# Side-chain changes in a minibinder against a Nocardiopsaceae ATPase domain

The target is a histidine kinase/HSP90-like ATPase domain-containing protein from Nocardiopsaceae, and the binder is a 63-residue miniprotein. Nothing here has been made or tested: all structures and binding effects are computed.

Target sequence: MNESLTVPASAAMVPVVRHGVAALLAGFDRVDDAELIASELVTSAVRASTGAITVGVTDTGTVRIKVTDQRGHRPRRAGDFAVDEDAPDGLGLCSTLADAMGATCFRSGDYTTWAELSPGPALH

Starting design: EEPLAQFAFRKNKETGIWEVGKSGVTDPEVLKEMFEEFLDLFFDPDGEDYKNLKRELEEYLAQ

The binder's first strand pairs with the target strand running from Asp99 to Phe106. Binder Trp18, on the second strand, lies against the target around Ser95 and Met101. The binder's first helix sets Met34, Phe38 and Phe42 on the target's sheet, with Phe42 also reaching target Glu40, Leu41 and Ser44.

Every change is made in the binder and judged against the reference, meaning the best design so far, initially the starting one.

1. The change p.Ala8Pro falls in the first strand, where alanine touches target Trp114. It is predicted to destabilize the complex and is dropped. Proline keeps that contact, but its constrained backbone and missing amide hydrogen probably suit a strand poorly.

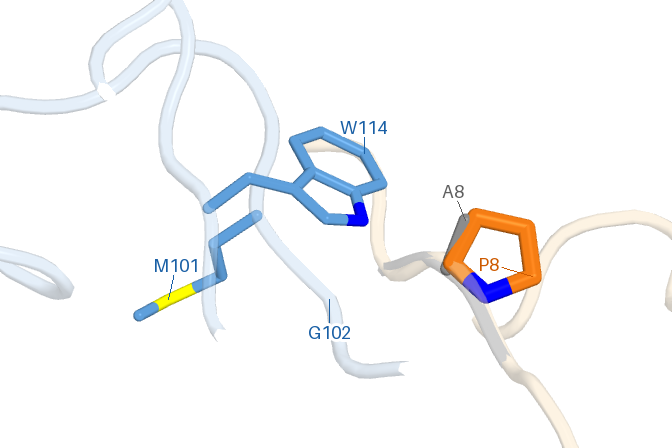
Close-up of p.Ala8Pro with target Met101, Gly102 and Trp114, showing the old side chain in gray, the new in orange and target residues in blue. The close-ups each come from a single predicted structure, whose polar contacts are dashed; a bond that most other predictions lack is treated as absent in the text.

2. At the N-terminus, p.Glu1Ser replaces a glutamate that rests on target Phe106, close to the like charge of target Asp110. The predicted effect is positive, and this design becomes the reference. Serine keeps Phe106 and hydrogen-bonds to the side chain and backbone of target Ser108, while binder Pro3 gains contact with target Thr104. Less repulsion and the added hydrogen bonds plausibly both contribute.

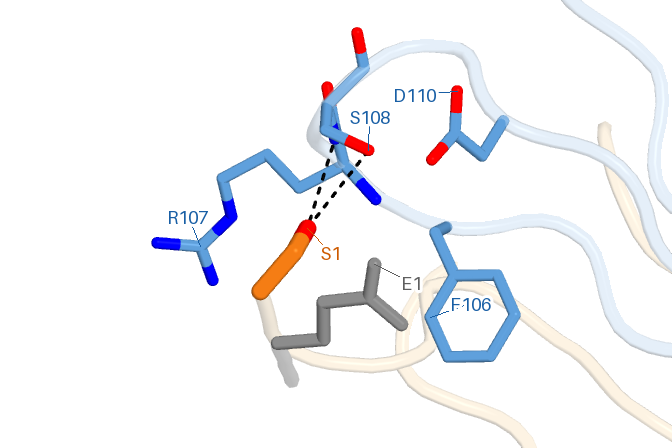
p.Glu1Ser beside target Phe106, Arg107, Ser108 and Asp110.

3. With p.Gln6Glu, a charge enters the first strand where glutamine touches and hydrogen-bonds to target Thr104. Predicted binding is about the same, so the reference stands. Glutamate, similar in shape, preserves both interactions.

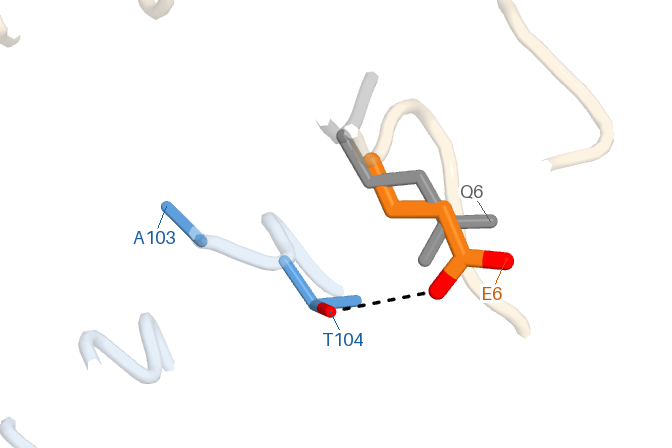
p.Gln6Glu with target Ala103 and Thr104.

4. In the N-terminal loop, p.Glu2Gln neutralizes a residue that makes a salt bridge and a backbone hydrogen bond with target Arg107. The change is computed to be neutral and is not kept. Glutamine retains the backbone bond and lies against the arginine, suggesting that the salt bridge adds little.

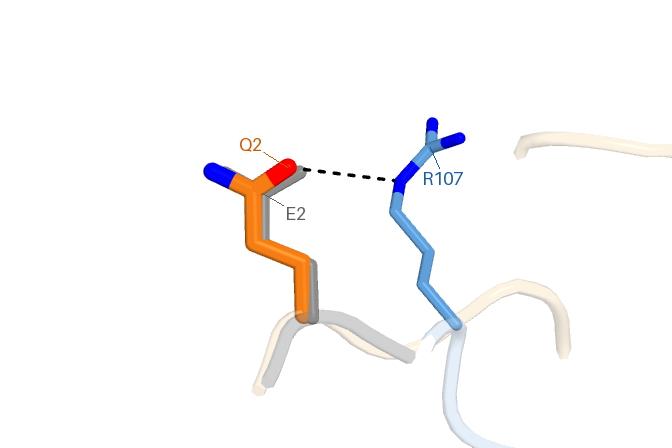
p.Glu2Gln next to target Arg107.

5. The change p.Phe7Gly removes a first-strand side chain that covers target Gly102 and Ala103. This design is predicted to bind worse, and Phe7 stays. The backbone bond to Ala103 survives, but the packing goes, as do binder Gln6's hydrogen bond to target Thr104 and binder Phe42's contact with target Thr113. Such small target residues probably leave room that a large side chain needs to fill.

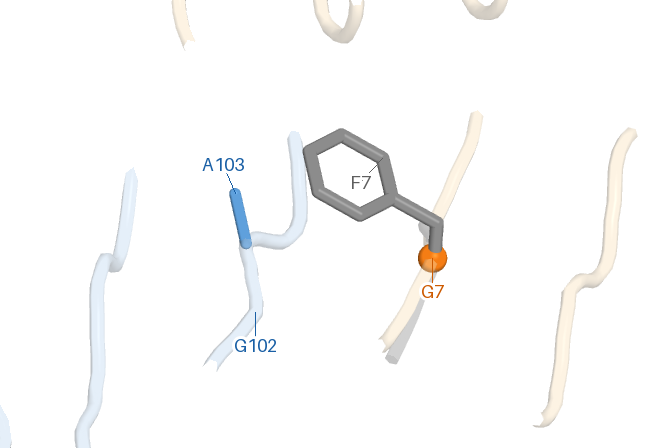
p.Phe7Gly over target Gly102 and Ala103.

6. In the loop between the binder's strands, p.Lys13Pro replaces a lysine with no stable target contact. No real difference is predicted, and the reference is retained. Proline makes no lasting contact either, and this loop seems to accommodate its rigidity.

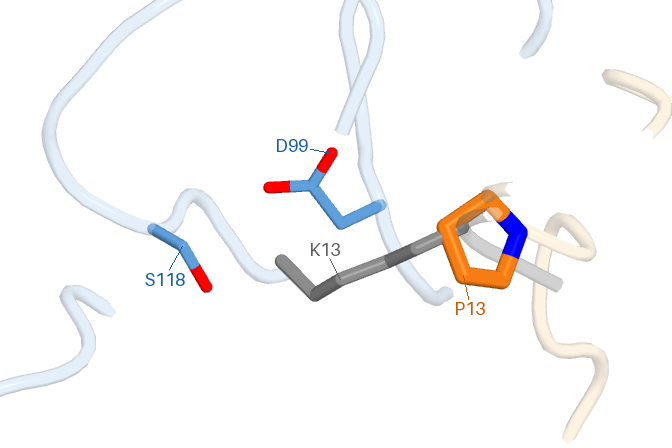
p.Lys13Pro with target Asp99 and Ser118.

7. On the first helix, p.Val30Thr alters a valine that touches target Cys105. The computed effect is negligible, so valine remains. Threonine has nearly the same shape and keeps the contact, apparently with no penalty for its hydroxyl.

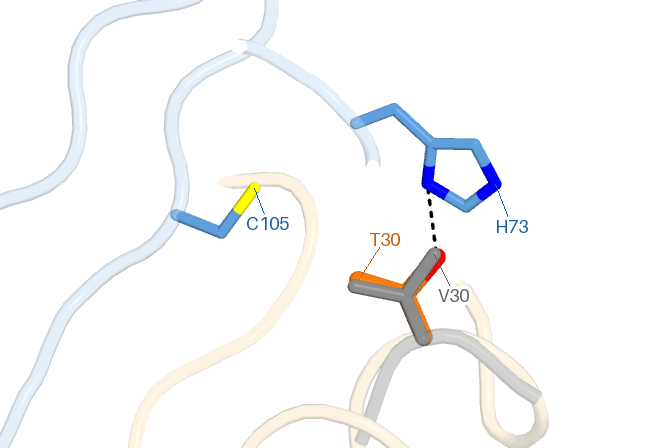
p.Val30Thr near target His73 and Cys105.

8. The change p.Phe7Leu puts an aliphatic side chain in place of the ring over target Gly102 and Ala103. It is expected to hurt binding and is discarded. Leucine reaches both residues, and binder Leu41 gains target Ser44, but binder Gln6 loses its hydrogen bond to target Thr104 and binder Phe38 loses target Thr113. Taken with glycine, this suggests that the site needs the ring's bulk or flatness.

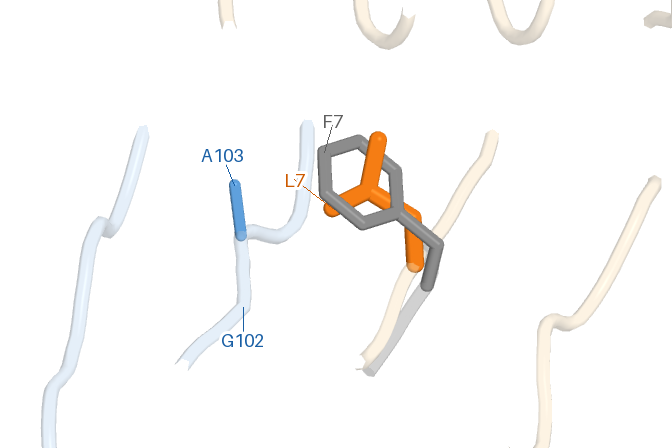
p.Phe7Leu over target Gly102 and Ala103.

9. With p.Glu2Val, a hydrophobic residue replaces the salt-bridge partner of target Arg107. Binding is predicted to be essentially unchanged, and the reference holds. Valine touches the arginine and keeps the backbone bond, though binder Ser1 loses part of its contact with target Ser108. As with glutamine, the backbone appears to matter more than the charge.

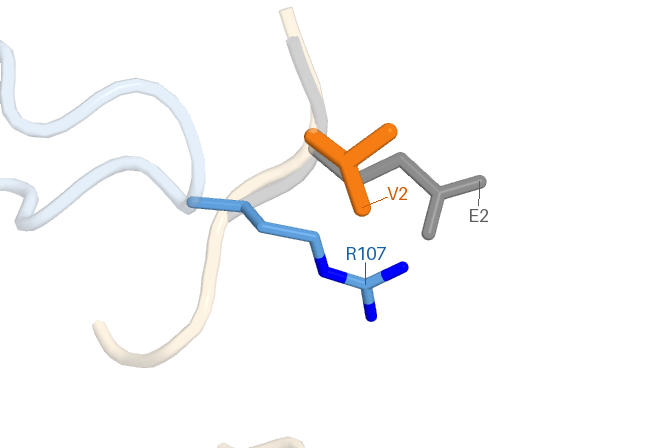
p.Glu2Val next to target Arg107.

10. This design combines p.Ala5Leu and p.Phe7Asp in the first strand. The alanine pairs through its backbone with target Cys105, and the phenylalanine covers target Gly102 and Ala103. The pair is computed to be strongly unfavorable, and neither is kept. No reliable binding arrangement emerges, so new contacts cannot be described. Burying a charge at position 7 would plausibly be costly, but the leucine may contribute too.

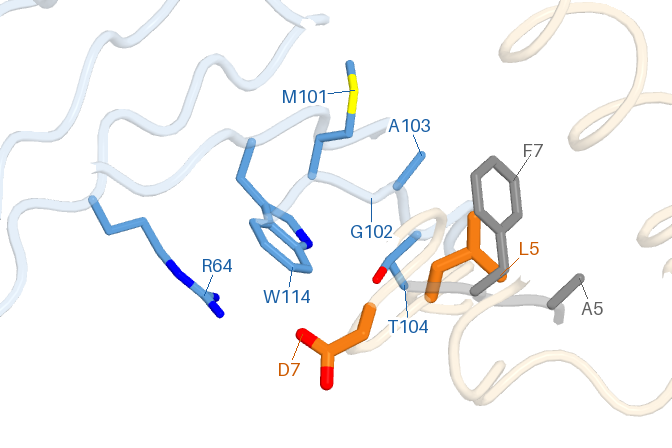
p.Ala5Leu and p.Phe7Asp laid onto the earlier design's pose, with target Arg64, Met101 through Thr104, and Trp114.

11. Here p.Lys11Glu accompanies p.Asp40Glu. The first-strand lysine hydrogen-bonds to the backbone of target Ser95 and Thr96 and pairs with target Asp99, while the helical aspartate has no persistent contact. The predicted effect is negative, leaving the reference in place. Binder Glu11 keeps the pairing but loses the other bonds and brings its charge near Asp99, and binder Phe9 stops packing on target Met101. These losses may outweigh binder Glu40's contact with target Phe81 and new salt bridges from binder Arg10 and Lys13, although neither change is isolated.

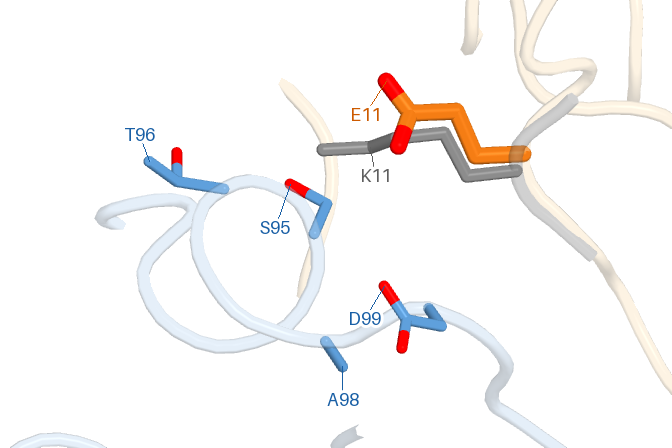
p.Lys11Glu with target Ser95, Thr96, Ala98 and Asp99.

12. The changes p.Phe9Leu and p.Leu41Ser come together. The first-strand phenylalanine rests on target Met101 and pairs with its backbone, while the helical leucine only grazes target Ser44 and Gly90. The combination is predicted to stabilize the complex and becomes the reference. Both new residues keep their predecessors' contacts, and binder Leu4 gains target His73. The contacts offer little explanation, and neither change can be credited alone.

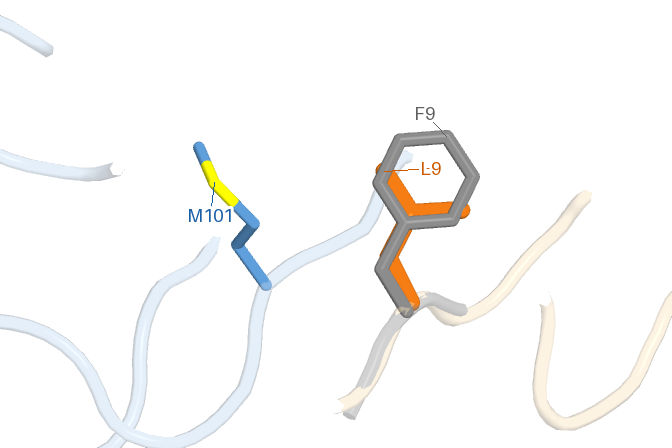
p.Phe9Leu against target Met101.

13. The change p.Gln6Glu returns on the new reference, where glutamine still touches and hydrogen-bonds to target Thr104. Again the prediction scarcely moves, and glutamine stays. Glutamate keeps both interactions, so the site seems to accept an amide or a carboxylate.

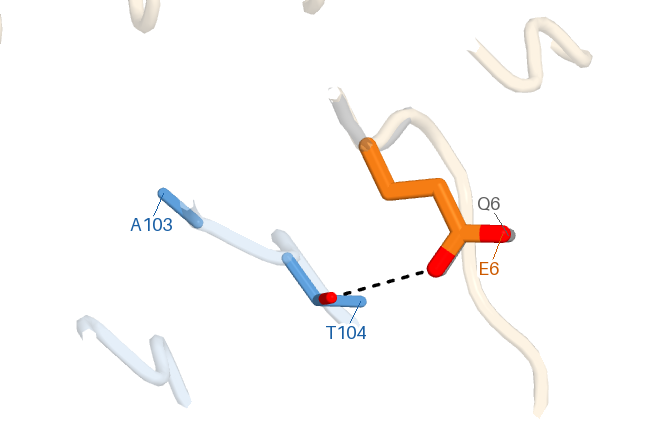
p.Gln6Glu with target Ala103 and Thr104.

14. In the N-terminal loop, p.Ser1Asp is paired with p.Pro3Trp. The serine touches target Phe106 and hydrogen-bonds to target Ser108, and the proline lies on target Thr104 and Phe106. This design is predicted to bind worse and is set aside. Tryptophan keeps proline's contacts, but aspartate holds none consistently, and binder Leu4 loses Phe106. An acid may again be unwelcome near target Asp110, though the tryptophan could share responsibility.

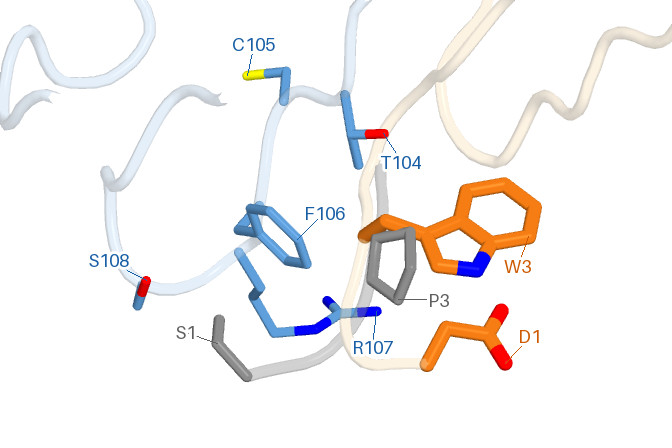
p.Ser1Asp and p.Pro3Trp along target Thr104 through Ser108.

15. This design carries p.Lys11Arg and p.Phe42Leu. The lysine bonds to the backbone of target Ser95, Thr96 and Asp99, and the phenylalanine nestles among target Glu40, Leu41, Ser44, Met101 and Thr113. Together they are expected to hurt binding greatly, and both are dropped. Arginine keeps lysine's bonds and adds one to target Ala98. Leucine shifts toward target Leu91 and Ser95, retaining only Met101 of the old partners, while binder Leu9 and Phe43 lose Met101. The vacated pocket is the likelier cause, but the pairing leaves that unproven.

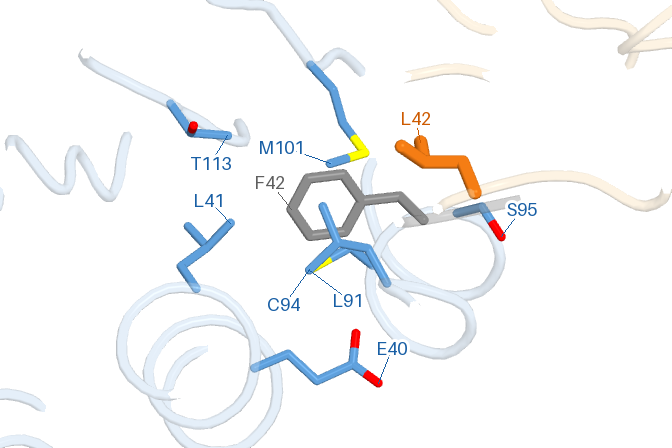
p.Phe42Leu among target Glu40, Leu41, Leu91, Cys94, Ser95, Met101 and Thr113.

16. On the second strand, p.Trp18Phe shrinks a side chain that hydrogen-bonds to target Ser95's backbone and covers Ser95 and Ala98 through Met101. The computed outcome is about even, so tryptophan remains. Phenylalanine gives up the hydrogen bond and Ala98, and binder Leu9 loses Met101, yet the remaining aromatic coverage seems sufficient.

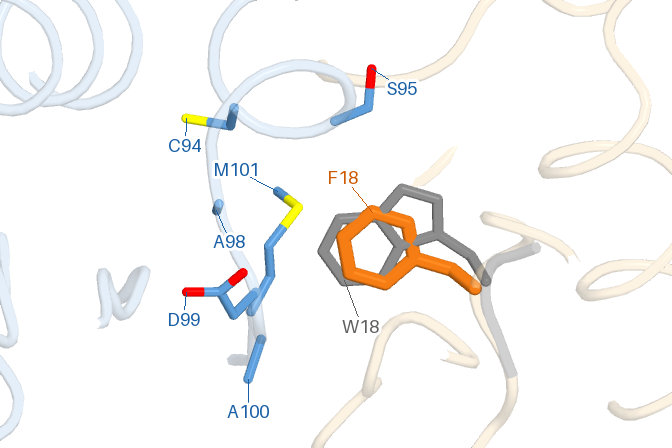
p.Trp18Phe with target Cys94, Ser95 and Ala98 through Met101.

17. The change p.Ser23Ile replaces a second-strand serine that has no lasting target contact. It is computed to be favorable and joins the reference. Isoleucine makes no steady contact either, and binder Leu4 loses target His73, so the interface does not explain the gain. A β-branched, hydrophobic residue may stabilize the binder's own strand.

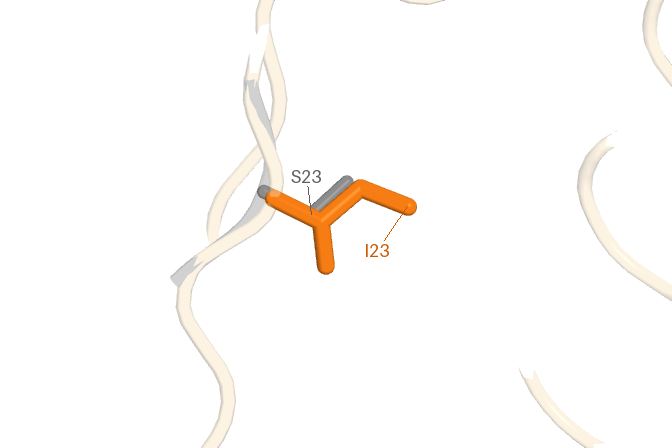
p.Ser23Ile, with no target residue close enough to draw.

18. On the first helix, p.Glu33Ile replaces a glutamate that holds no regular target contact in the reference. The predicted effect is neutral, and the change is not adopted. Isoleucine touches target Pro75 and binder Leu4 regains target His73, but these contacts apparently add little.

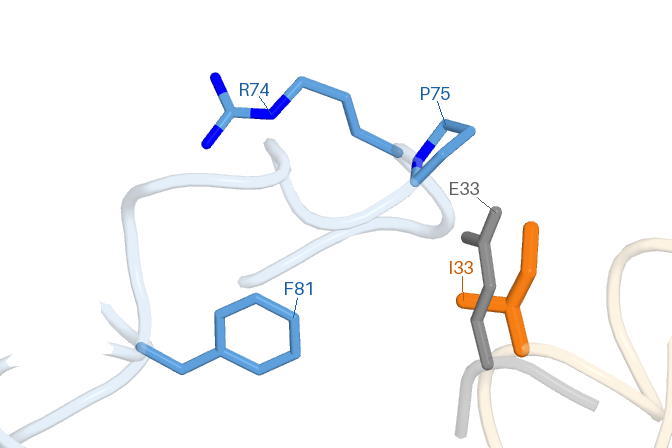
p.Glu33Ile near target Arg74, Pro75 and Phe81.

The best design overall is design 17, carrying p.Glu1Ser, p.Phe9Leu, p.Ser23Ile and p.Leu41Ser. It is predicted to bind far better than the starting design, with a confidently modelled interface.

Final design: SEPLAQFALRKNKETGIWEVGKIGVTDPEVLKEMFEEFLDSFFDPDGEDYKNLKRELEEYLAQ

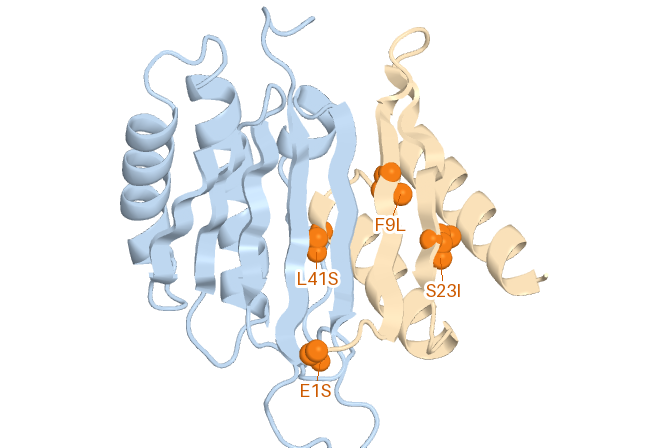
The final complex, with the target pale blue, the binder pale orange and side chains that differ from the start as orange spheres.

The predictions favor a binder strand paired along target Asp99 to Arg107, without proline at binder position 8. They favor phenylalanine at position 7 over target Gly102 and Ala103, where glycine and leucine both fall short. Binder Met34 and Phe38 pack on the same sheet, although neither is varied here. Paired changes suggest keeping Phe42 in its pocket and a basic residue at position 11, and avoiding an acid there, near target Asp99.

At binder position 1, the predictions prefer serine, which can hydrogen-bond to target Ser108, to an acid near target Asp110. They also favor isoleucine at position 23, and leucine at 9 together with serine at 41. Either aromatic tried serves at position 18, and positions 2, 6, 13, 30 and 33 tolerate the substitutions tried with no predicted gain.